# Mutating a nanobody against a DNA ligase BRCT domain

The target is the BRCT domain of DNA ligase from Psychrobacter arcticus.

Target sequence: SEGLPLDGQTWVITGALDSMARDEAKAKLQALGAKVSGSISAKTTALLAGDKAGSKMAKAEKLGVKVVGEEEFLALVGE

Starting nanobody, numbered sequentially along the chain: QWQLVESGGGLVQAGGSLRLSCTASGFTIRNYAMGWYRQTAGNEREWVALIDRRGNALYADSVKGRFTISRDNAKNTVYLQMNSLKPEDTAVYYCTAFRLGRRHELTRYWGQGTPVTVSS

All structures and binding changes here are computed predictions, not measurements.

## 1. Arg53Trp

How would you characterise the impact of Arg53Trp on the bound state?

Prediction: It is greatly destabilised. The binder's Arg53, in CDR2, hydrogen-bonds to the backbone of target Leu74 and Ala75. With tryptophan, no reliable binding pose emerges. A rigid ring probably cannot replace arginine's flexible reach toward backbone oxygens.

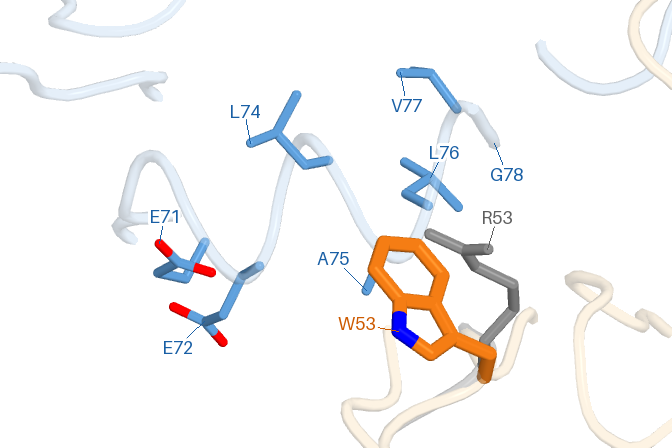
Arg53Trp overlaid on the baseline pose, with the old side chain gray, the new one orange, and target residues, including Leu74 and Ala75, blue. Here and below, any dashes link polar atoms that lie close in one sampled model; only those that persist from model to model count as bonds in the text.

## 2. Asp52Lys/Leu100Trp

Would the nanobody bind better or worse after Asp52Lys/Leu100Trp?

Prediction: Much worse. In CDR2, Asp52 rests against target Ala75 and Leu76; in CDR3, Leu100 meets target Lys28, Ala31 and Leu32. The mutant cannot be placed confidently. Either larger side chain could crowd its site.

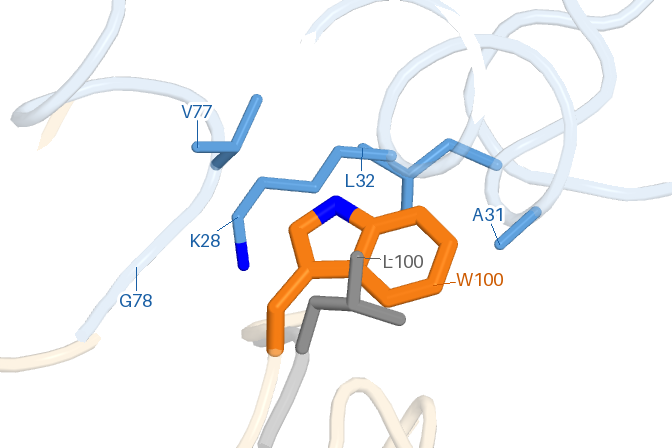
Leu100Trp overlaid on the baseline pose beside target Lys28, Ala31 and Leu32.

## 3. Arg102Asp

Could Arg102Asp give the binder a tighter hold?

Prediction: No, a far looser one. Arg102 in CDR3 only grazes target Glu79, yet the mutant has no dependable pose. Aspartate might repel that glutamate, though so slight a contact hardly explains the loss.

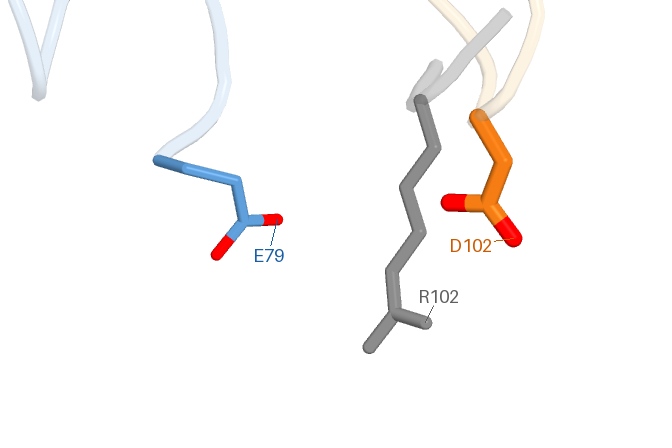
Arg102Asp near target Glu79.

## 4. Leu50Phe

Does binding rise after Leu50Phe?

Prediction: No, it falls sharply. Leu50 in CDR2 lightly touches target Pro5, Leu6 and Gln9, and phenylalanine leaves the docking uncertain. Light contact apparently does not mean there is room for an aromatic ring.

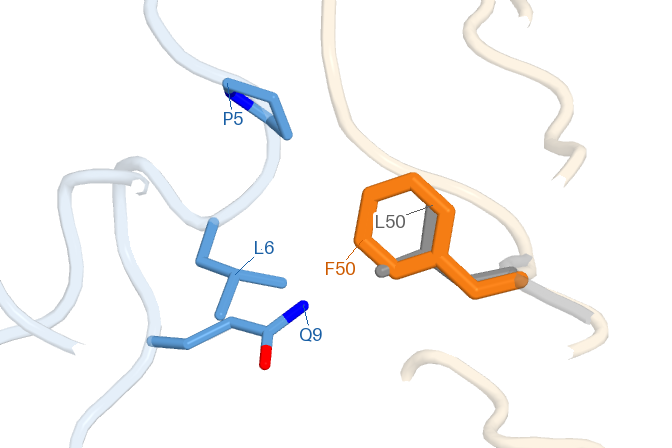
Leu50Phe beside target Pro5, Leu6 and Gln9.

## 5. His104Asn

Would one anticipate the His104Asn mutant binding less well than the baseline?

Prediction: No, better binding is expected. His104 in CDR3 hydrogen-bonds to target Glu24 and lies against Ala27, Lys28 and Ala31. Asparagine concentrates on target Lys28, touching it and forming a hydrogen bond, while binder Leu100 gains a backbone hydrogen bond with target Val77. The smaller amide may let the loop settle more favorably. This mutant becomes the baseline.

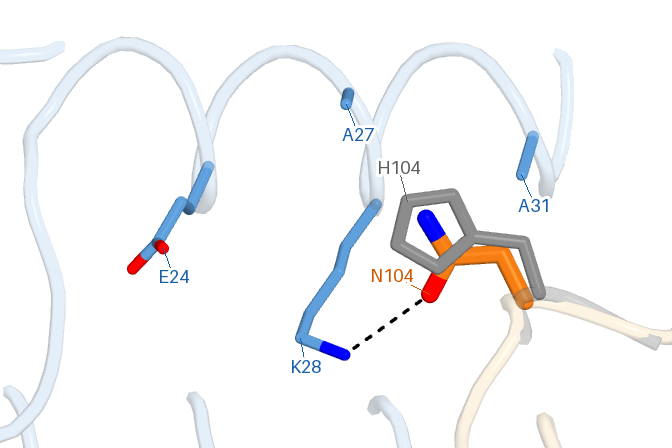
His104Asn beside target Glu24, Ala27, Lys28 and Ala31.

## 6. Ala33Tyr/Asn56Glu

What does Ala33Tyr/Asn56Glu do to the bound state?

Prediction: It destabilises it severely. Ala33 in CDR1 contacts target Leu76, and Asn56 in CDR2 contacts target Glu72. No convincing complex survives the mutations. Tyrosine may be too large, glutamate may repel Glu72, or both.

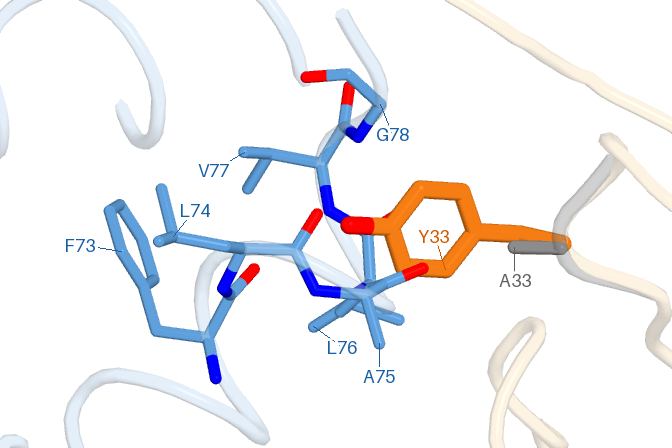
Ala33Tyr overlaid on the baseline pose near target Ala75, Leu76 and Val77.

## 7. Leu100Phe/Arg108Leu

Is binding better or worse after Leu100Phe/Arg108Leu?

Prediction: Far worse. Phe100 keeps leucine's packing partners. Leu108, also in CDR3, touches target Leu4 and Pro5 but lacks arginine's hydrogen bond to the Gly3 backbone. Binder Trp110 picks up a bond to Gly3, while Arg53 loses its backbone-to-backbone bond with target Ala75. Contacts shift across the interface, suggesting that added hydrophobic packing does not repay a disturbed fit; neither mutation can be blamed alone.

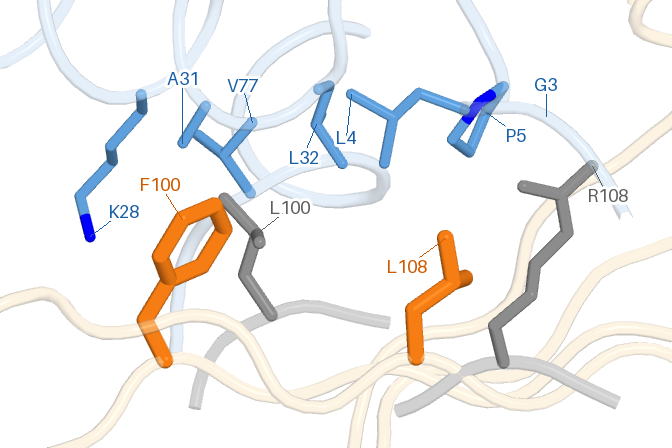
Leu100Phe/Arg108Leu with target Gly3, Pro5, Lys28 and Leu32.

## 8. Leu58Met

Could Leu58Met tighten the hold on the target?

Prediction: No, the hold stays similar. Leu58 in CDR2 leans on target Lys66, and the flexible methionine also reaches Trp11. That added contact brings no clear benefit, so the baseline keeps leucine.

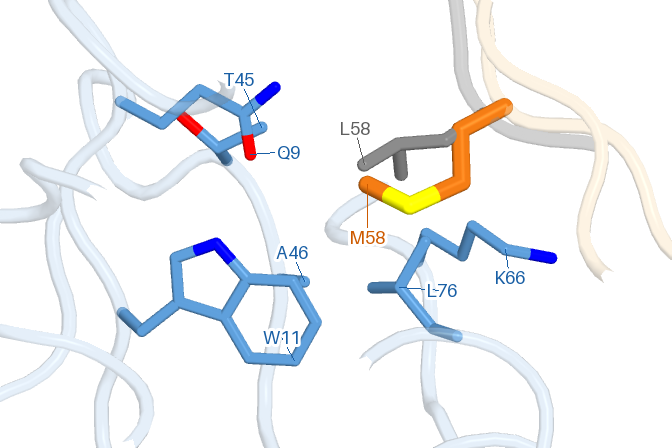
Leu58Met beside target Trp11 and Lys66.

## 9. Arg53Tyr/Phe98Ile

Will binding rise after Arg53Tyr/Phe98Ile?

Prediction: No, it drops steeply. Arg53 bonds to the target backbone, while Phe98 in CDR3 spans target Pro5 and Leu32. The mutant lacks a trustworthy pose. Tyrosine offers fewer hydrogen-bond donors than arginine, and isoleucine less reach than phenylalanine, so either could be responsible.

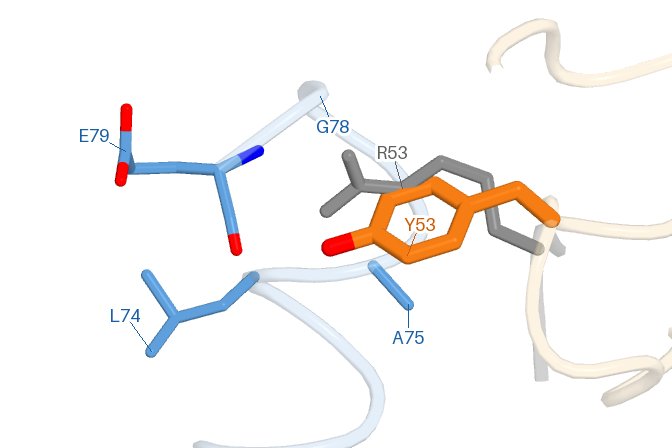
Arg53Tyr near target Leu74, Ala75, Gly78 and Glu79.

## 10. Leu100Lys

Should we expect the Leu100Lys mutant to bind less well than the baseline?

Prediction: Yes, much weaker binding is anticipated. Leu100 nestles among target Lys28, Ala31, Leu32 and Val77; with lysine, no pose is secure. A positive charge probably suits neither this largely nonpolar patch nor the neighboring Lys28.

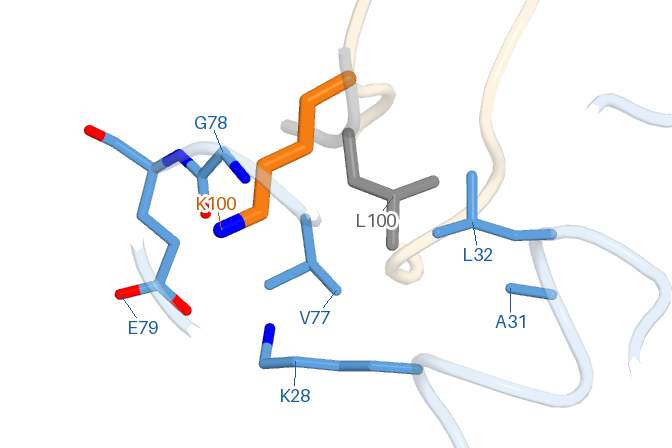
Leu100Lys overlaid on the baseline pose among target Lys28, Ala31, Leu32 and Val77.

## 11. Ala33Ile/Ala57Arg

How does Ala33Ile/Ala57Arg affect the bound state?

Prediction: It is strongly destabilised. Ile33 still meets target Leu76, and Arg57 in CDR2, like alanine, only brushes target Lys66. However, the backbone-to-backbone bonds from binder Arg53 and Leu100 to target Ala75 and Val77 disappear. Bulk at position 33 may wedge the chains apart, although Arg57 could contribute.

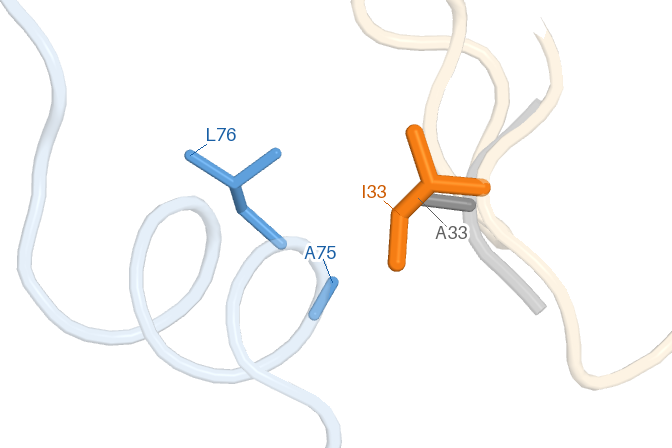
Ala33Ile beside target Ala75 and Leu76.

## 12. Ala33Arg/Asp52Ile

Would the binder bind better or worse after Ala33Arg/Asp52Ile?

Prediction: Much worse, apparently. Both original residues touch target Leu76, and Asp52 lies near the like-charged target Glu72. Isoleucine removes that repulsion, yet no credible pose remains. A long, charged arginine in alanine's place may outweigh any relief, but the two effects are not separated.

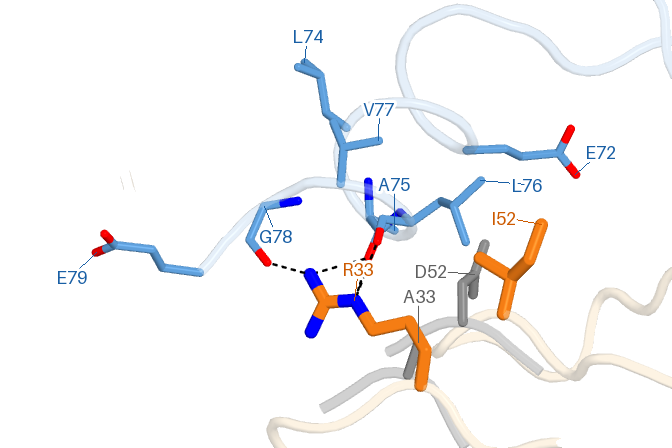
Ala33Arg/Asp52Ile near target Glu72, Ala75 and Leu76.

## 13. Ala57Pro/Arg108Asn

Could Ala57Pro/Arg108Asn give the nanobody a tighter hold?

Prediction: Yes, a tighter hold. Pro57 skims target Glu72 as well as Lys66. Asn108 preserves arginine's hydrogen bond to target Gly3 and its contact with Pro5, while binder Trp110 leaves target Glu2. These contacts do not readily explain the gain, though proline may steady the CDR2 backbone. Both mutations enter the baseline.

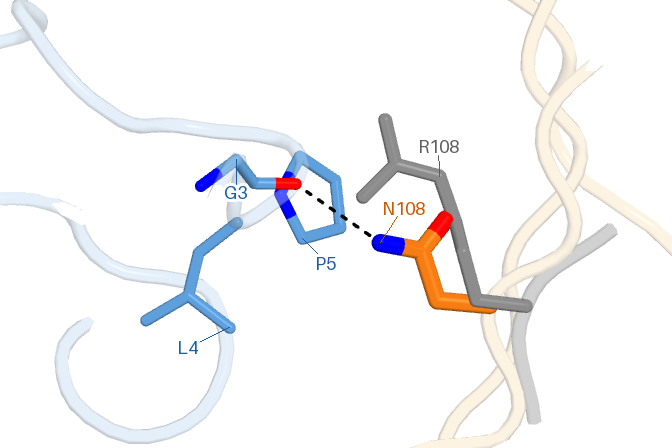
Arg108Asn beside target Gly3, Leu4 and Pro5.

## 14. Arg53Met/Leu106Tyr

Does binding increase with Arg53Met/Leu106Tyr?

Prediction: No, it falls a long way. Met53 touches target Ala75 and Gly78 but loses the hydrogen bonds that arginine now makes to the Ala75 and Glu79 backbone. In CDR3, Tyr106 trades leucine's contact with target Pro5 for Leu4. The missing bonds are a plausible cause, but the shifted packing may also matter.

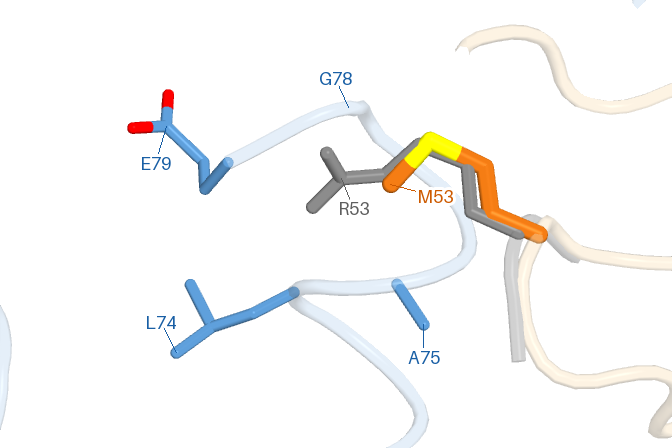
Arg53Met near target Ala75, Gly78 and Glu79.

## 15. Leu50Ile/Leu58Met

Would one anticipate weaker binding from Leu50Ile/Leu58Met than from the baseline?

Prediction: No, one would anticipate better binding. Ile50 keeps leucine's light contacts and adds target Leu76. Met58 again reaches target Trp11 alongside Lys66, and the backbone of binder Pro57 gains a hydrogen bond to Lys66. Since Leu58Met alone is neutral in mutant 8, the gain may come from Ile50 or from methionine working with its new neighbors. Both mutations are kept.

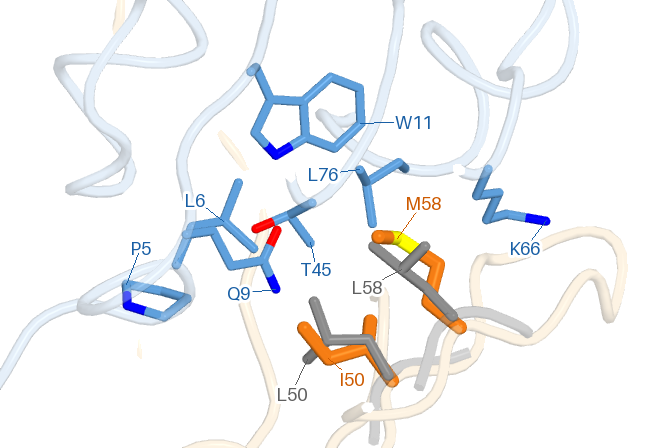
Leu50Ile/Leu58Met with target Pro5, Trp11, Lys66 and Leu76.

## 16. Pro57Ala/Met58Leu

How would you describe the bound state after Pro57Ala/Met58Leu?

Prediction: Greatly destabilised. Ala57 loses the hydrogen bond to target Lys66 and has no steady contact. Leu58 gives up target Trp11 and Lys66, merely grazing Gln9. Ile50 is still present, so the baseline's advantage appears to depend on Pro57, Met58 or both.

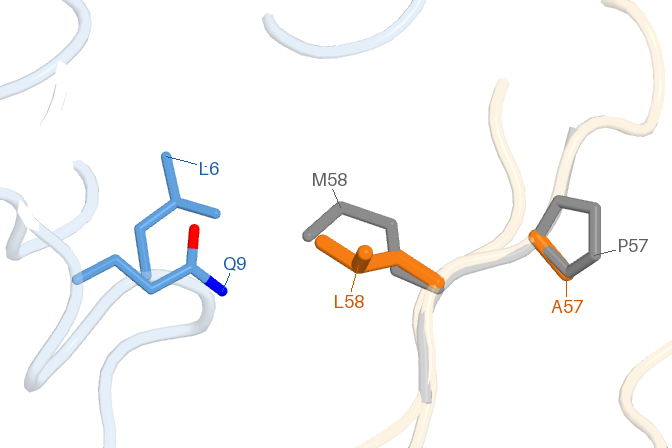
Pro57Ala/Met58Leu near target Leu6 and Gln9, with the baseline binder overlaid on the mutant's pose.

## 17. Arg99Ser

Would the nanobody bind better or worse with Arg99Ser?

Prediction: Far worse. Arg99 in CDR3 makes only glancing contact with target Val77, yet serine leaves no well-defined pose. That contact does not explain the result. Arg99 forms a salt bridge with target Glu79 in the starting design, so charge attraction may still count.

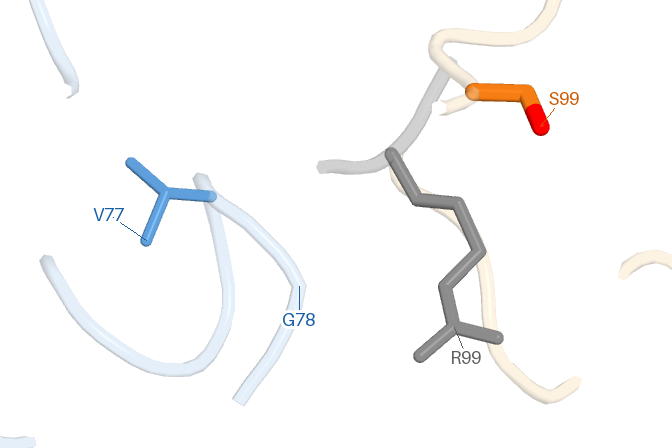
Arg99Ser overlaid on the baseline pose near target Val77 and Gly78.

## What this target wants from a binder

The best design carries Leu50Ile/Ala57Pro/Leu58Met/His104Asn/Arg108Asn and is predicted to bind far better than the starting nanobody.

Final sequence: QWQLVESGGGLVQAGGSLRLSCTASGFTIRNYAMGWYRQTAGNEREWVAIIDRRGNPMYADSVKGRFTISRDNAKNTVYLQMNSLKPEDTAVYYCTAFRLGRRNELTNYWGQGTPVTVSS

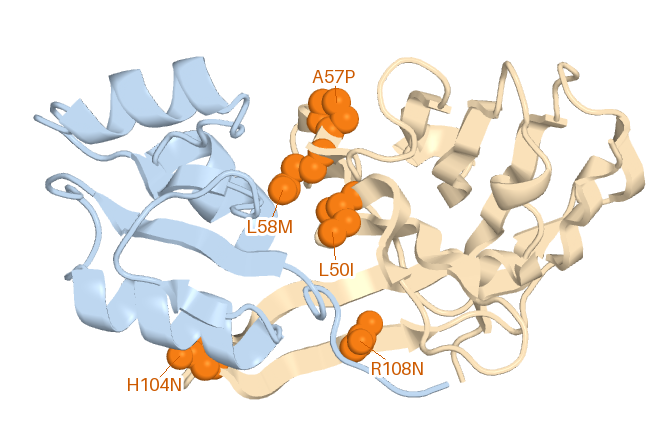
The final complex, with the target pale blue, the binder pale orange, and side chains that differ from the start as orange spheres.

The predictions favor a closely fitted nonpolar center. Binder Tyr37, Phe98 and Leu106 gather around target Pro5, with Trp47 against target Gln9 and Thr45. Small Ala33 meets target Leu76, Leu100 fits against target Ala31 and Leu32, and position 50 suits an aliphatic side chain.

Around this center, they favor hydrogen bonds from Arg53 to the target backbone and from Asn104 to target Lys28, with Pro57 and Met58 together engaging target Lys66 and Trp11. Asn108 is accepted beside target Pro5, although its Gly3 bond is absent from the final model.

They disfavor phenylalanine at binder position 50, lysine at 100, and the tested replacements of Arg53, Arg99 and Arg102, even where contacts look slight. Larger residues at 33 and aromatics at 100 also look unfavorable, though that evidence comes only from paired mutations.